The target was the metallopeptidase ImmA from Negativicutes: MLNLKLRAKNLVKKYGTSDPYYIARELKFEIVFCDMPYKINGMWRRILRRKYIFIDENLNEWQKKAVLCHELGHFLCHKGYSSYNIAGRTFFQNTRKENEANAFSAELMSYSSDIDKRYIIQFLELGHKK

The starting binder was a nanobody, numbered sequentially along its chain: EVQLLESGGGEVQPGGSLRLSCAASGFTVEDYFMSWYRQAPGKQREWVSIIFIFGETWYAESVKGRFTISRDNAKNTLYLQMSSLRAEDTAVYYCARIDPVTSPSRRTSKYYWGQGTLVTVKP

All structures and outcomes here are computed predictions of interface quality, and none was measured in an experiment.

The first step was Arg107→Glu in the binder's CDR3. The arginine lay against target Tyr21 and Glu61, formed a salt bridge with the latter, and hydrogen-bonded through its backbone to target Lys64. The variant ranked lower than the start and could not be placed reliably on the target. A negative charge facing Glu61 probably turned attraction into repulsion.

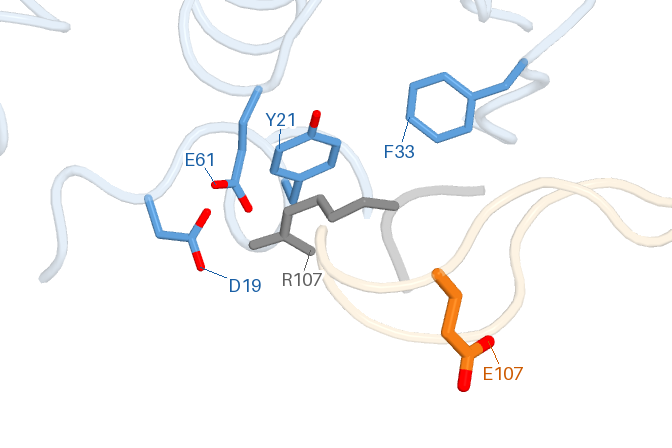
Arg107→Glu, with the old side chain in gray, the new one in orange, and target Asp19, Tyr21, Phe33 and Glu61 in blue. Throughout, dashed lines are the polar contacts of just the one model drawn; some don't hold up in repeat predictions, and the text doesn't count them.

Ser103→Arg changed a CDR3 residue that had no lasting contact with the target. This replacement was predicted to impair binding, and no trustworthy complex emerged. Lost contacts cannot explain the result, though the loop may have accommodated a long, charged side chain poorly.

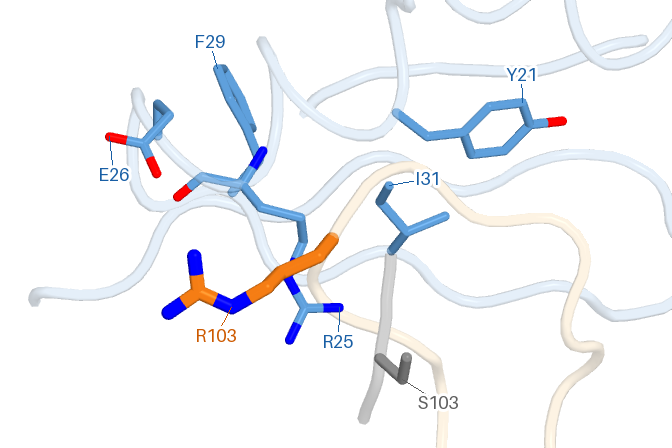
Ser103→Arg, overlaid on the earlier pose, near target Tyr21, Arg25, Glu26, Phe29 and Ile31.

Next came Pro100→Leu, at a CDR3 position that rested on target Val32. It was expected to reduce affinity sharply, and the binding mode became uncertain. Proline restricts the backbone, so its ring may have held the loop in a shape that leucine could not maintain.

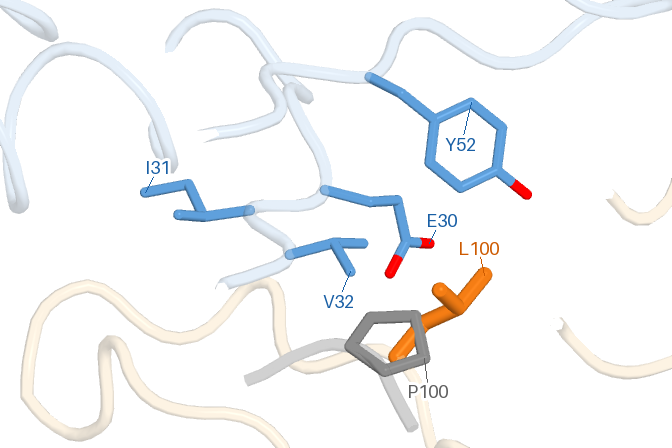
Pro100→Leu, overlaid on the earlier pose, with target Glu30, Ile31, Val32 and Tyr52.

In CDR2, Ile53→Pro replaced a residue that only grazed target Tyr52. The variant ranked worse, with no dependable placement. Since the original contact was so light, the likelier cause was proline's effect on the backbone, where it removes an amide hydrogen and limits rotation.

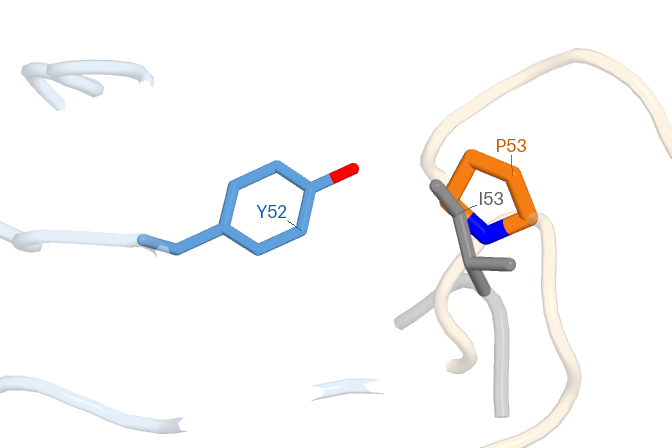
Ile53→Pro beside target Tyr52.

Ser103→Gly returned to the CDR3 serine that lacked a steady partner on the target. Binding was predicted to weaken greatly, and the complex was poorly defined. With both a larger and a smaller residue faring badly, serine may have been supporting the loop's own conformation.

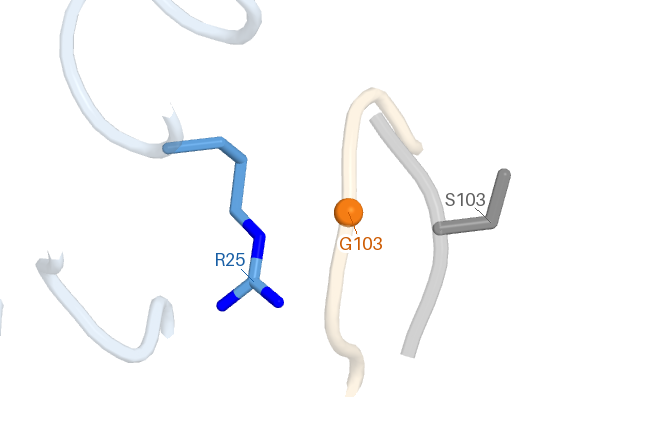
Ser103→Gly near target Arg25.

With the starting design still the current lead, Phe52→Leu altered a CDR2 residue that pressed against target Met43 and Phe54. This variant ranked far higher and became the current lead. Leu52 kept only the contact with target Phe54, which binder Trp58 now reached as well. The smaller hydrophobic side chain probably let its neighbors settle more closely onto the target's strands.

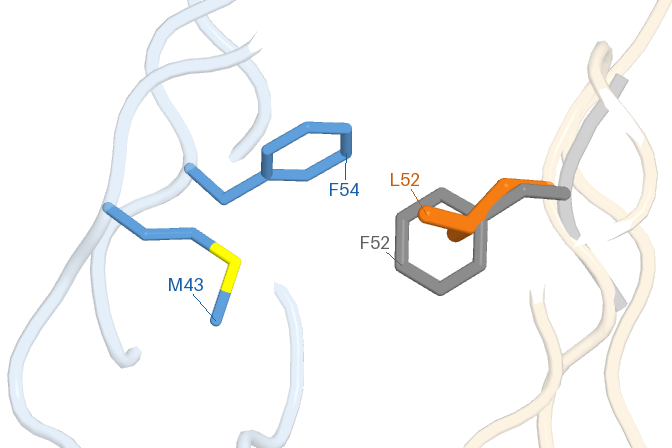
Phe52→Leu with target Met43 and Phe54.

On that background, Ile98→Leu reshaped a CDR3 side chain that brushed target Val32, Phe33 and Cys34. The replacement was predicted to impair binding severely, leaving no convincing arrangement of the two proteins. Such faint contacts do not account for the loss, but isoleucine's branching near the backbone may have braced the base of the loop.

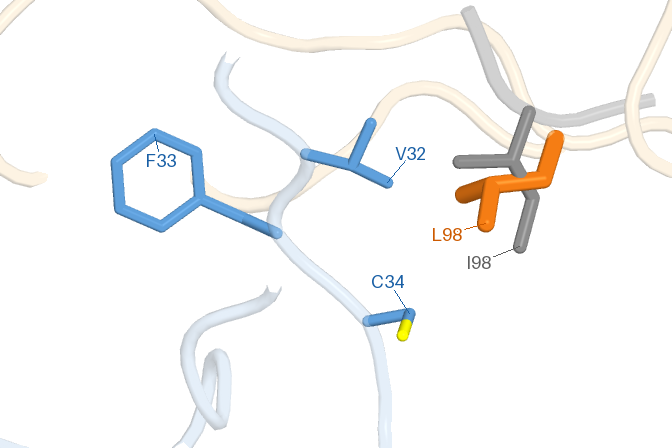
Ile98→Leu with target Val32, Phe33 and Cys34.

Arg107→Trp revisited the arginine, which in the current lead touched target Tyr21 and Glu61 and made a backbone hydrogen bond to target Lys64. It was expected to enhance affinity and was carried forward with Leu52. Tryptophan preserved those interactions and added packing against target Phe33, Lys64, Lys65 and Leu68. Elsewhere, binder Tyr111 gained a hydrogen bond to the backbone of target Phe33, while binder Pro104 lost contact with target Arg25. The broad indole ring likely suited this largely helical patch, where even the lysines offer nonpolar stems.

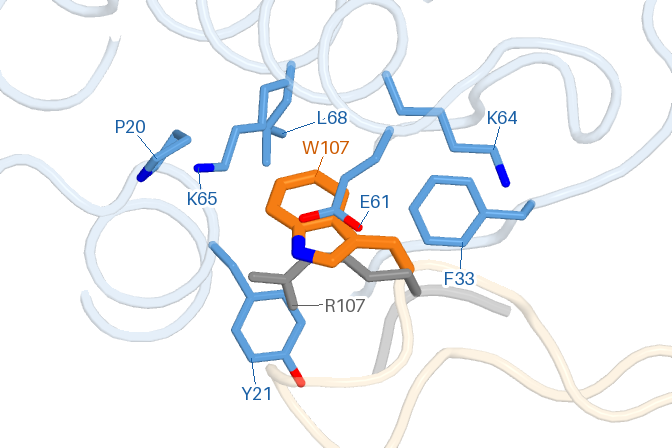
Arg107→Trp among target Pro20, Tyr21, Phe33, Glu61, Lys64, Lys65 and Leu68.

In CDR1, Tyr32→Arg exchanged a residue that made no consistent target contact. The ranking was essentially unchanged, and the current lead kept its tyrosine. Arginine found no partner either, suggesting that this position lay outside the working interface.

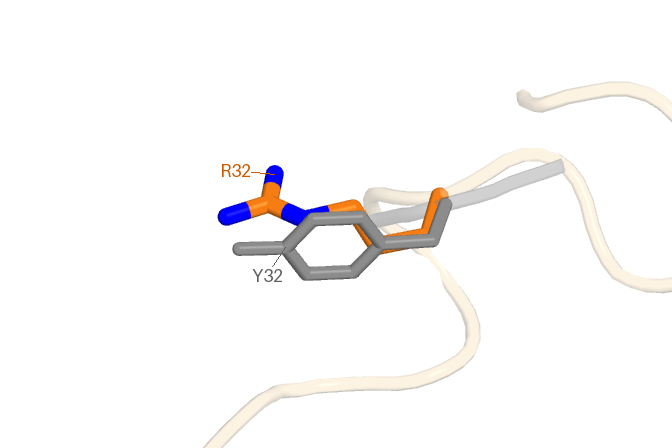
Tyr32→Arg, with no target residue close enough to be drawn.

Phe54→Gly removed a CDR2 ring that leaned on target Ile47 and Leu48. The replacement was predicted to strengthen binding and joined Leu52 and Trp107 in the current lead. Glycine itself scarcely reached Ile47, but binder Leu52 now packed against that residue, binder Ile53 settled onto target Tyr52, and the binder's framework Lys64 hydrogen-bonded to target Tyr38. Less bulk or greater backbone freedom may have allowed the surrounding surface to fit better.

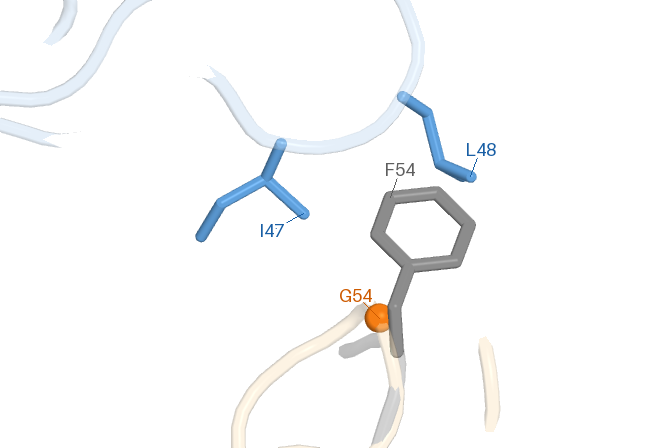
Binder Phe54→Gly with target Ile47 and Leu48.

The next step, Val101→Leu, involved a CDR3 residue that sat against target Tyr21, Ile31 and Phe33 and shared a backbone-to-backbone hydrogen bond with Ile31. Predicted binding stayed about level, so valine was retained. Leucine reproduced all these interactions, which probably explains the tie. Binder Thr102 gained a backbone hydrogen bond to target Tyr21, while binder Ile53 lost its packing against target Tyr52.

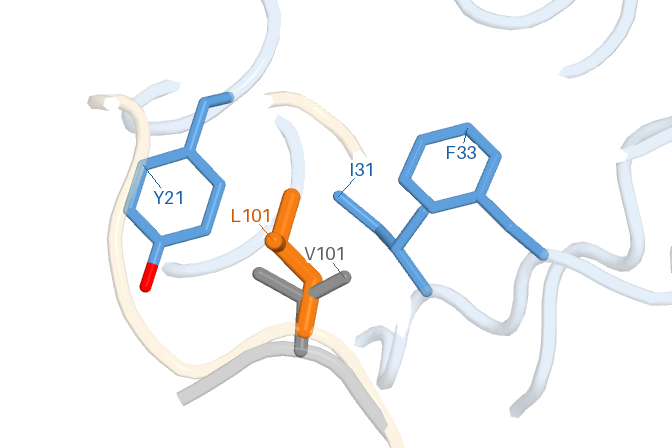
Val101→Leu with target Tyr21, Ile31 and Phe33.

Val101→Trp put a much larger side chain against the same target residues. It ranked alongside the current lead and was not adopted. The packing and backbone bond at position 101 again survived, while binder Trp107 gained a hydrogen bond to target Glu61 and lost contact with target Tyr21. The site appeared to accept hydrophobic residues of different sizes without rewarding bulk.

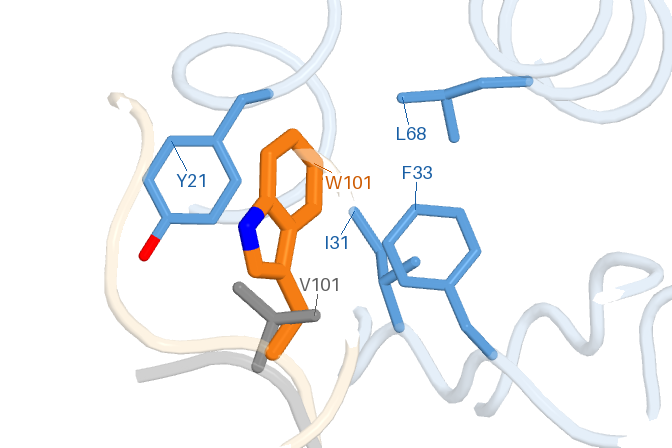
Val101→Trp with target Tyr21, Ile31, Phe33 and Leu68.

Thr108→Ser trimmed a methyl group from a CDR3 residue in glancing contact with target Phe33 and Lys64. Expected affinity hardly moved, and threonine stayed. Serine formed a hydrogen bond to target Glu57, but competition from water may have left that bond with little net value.

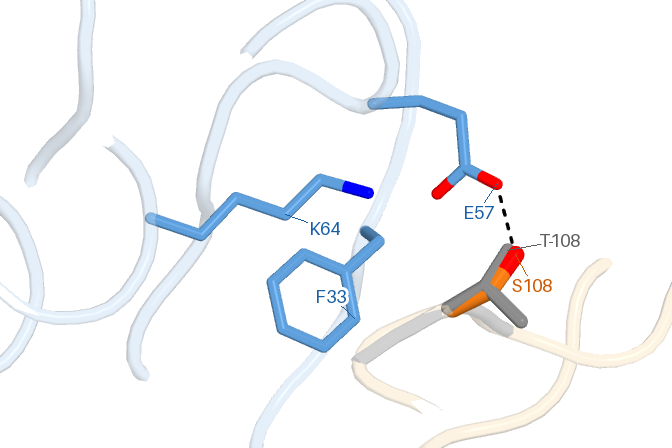
Thr108→Ser with target Phe33, Glu57 and Lys64.

Trp107→Asp replaced the ring that spanned target Tyr21, Phe33, Glu61, Lys64, Lys65 and Leu68. The variant ranked far worse than the current lead, and its position on the target could not be established. Aspartate presumably gave up the broad packing while bringing negative charge near Glu61, consistent with the earlier glutamate result.

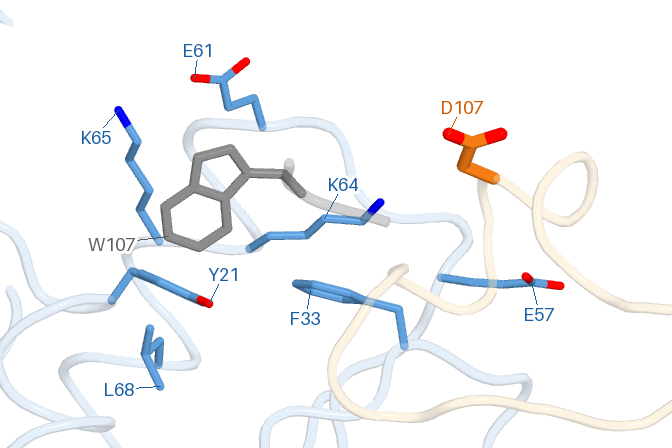
Trp107→Asp, overlaid on the earlier pose, with target Tyr21, Phe33, Glu57, Glu61, Lys64, Lys65 and Leu68.

Back in CDR2, Glu56→Thr changed a residue that formed a salt bridge with target Arg45. The replacement was predicted to leave binding much the same and was not kept. Threonine made no stable target contact, and binder Ile53 no longer packed against target Tyr52. The salt bridge apparently contributed little, as is common for charge pairs exposed to solvent.

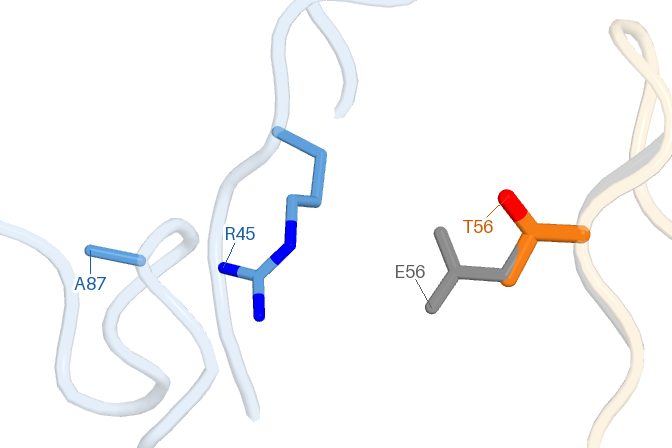
Glu56→Thr with target Arg45 and Ala87.

Pro104→Asn exchanged a CDR3 proline that lay against target Tyr21. The two designs ranked about equally, so the current lead stood. Asparagine had no persistent partner, and the packing between binder Ile53 and target Tyr52 was again lost, suggesting that neither contact was essential.

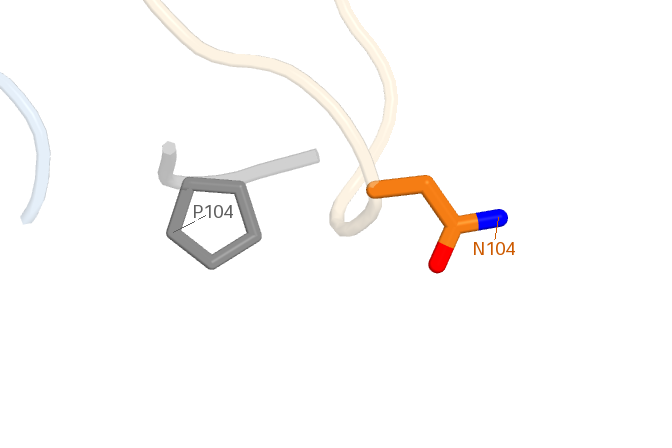
Pro104→Asn, with the old binder overlaid on the new pose and no target residue close enough to be drawn.

The best design overall combined Phe52→Leu, Phe54→Gly and Arg107→Trp. It ranked far higher than the start, and its interface was predicted with confidence.

Its sequence was: EVQLLESGGGEVQPGGSLRLSCAASGFTVEDYFMSWYRQAPGKQREWVSIILIGGETWYAESVKGRFTISRDNAKNTLYLQMSSLRAEDTAVYYCARIDPVTSPSRWTSKYYWGQGTLVTVKP

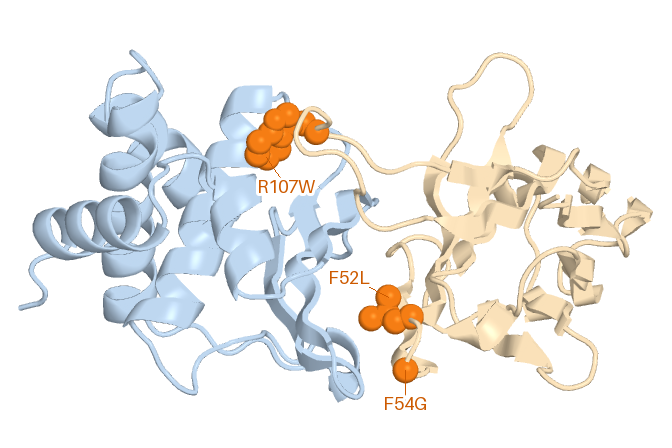
The final complex, with the target in pale blue, the binder in pale orange and the side chains that differ from the start as orange spheres.

For this target, the predictions favored a CDR3 that lay along the target strand from Glu30 to Cys34 and reached the nearby helices. Binder position 107 did best with a large aromatic side chain. Position 101 accepted valine, leucine or tryptophan while its backbone paired with target Ile31. Binder Ser109 and Tyr111, which were never varied, added hydrogen bonds to the same strand.

In CDR2, the predictions favored less bulk, with a medium hydrophobic residue at 52 and glycine at 54. Around them, the binder's untested aromatics Phe33, Tyr37, Trp47 and Trp58 covered the target's strands and its loop from Asp35 to Pro37.

The changes to avoid, by these predictions, were acidic residues at binder position 107 and replacements likely to disturb loop shape: introducing proline at 53, or giving up Ile98, Pro100 or Ser103. Some of those residues hardly met the target, yet changing them mattered more than adding a hydrogen bond at 108 or removing the salt bridge at 56.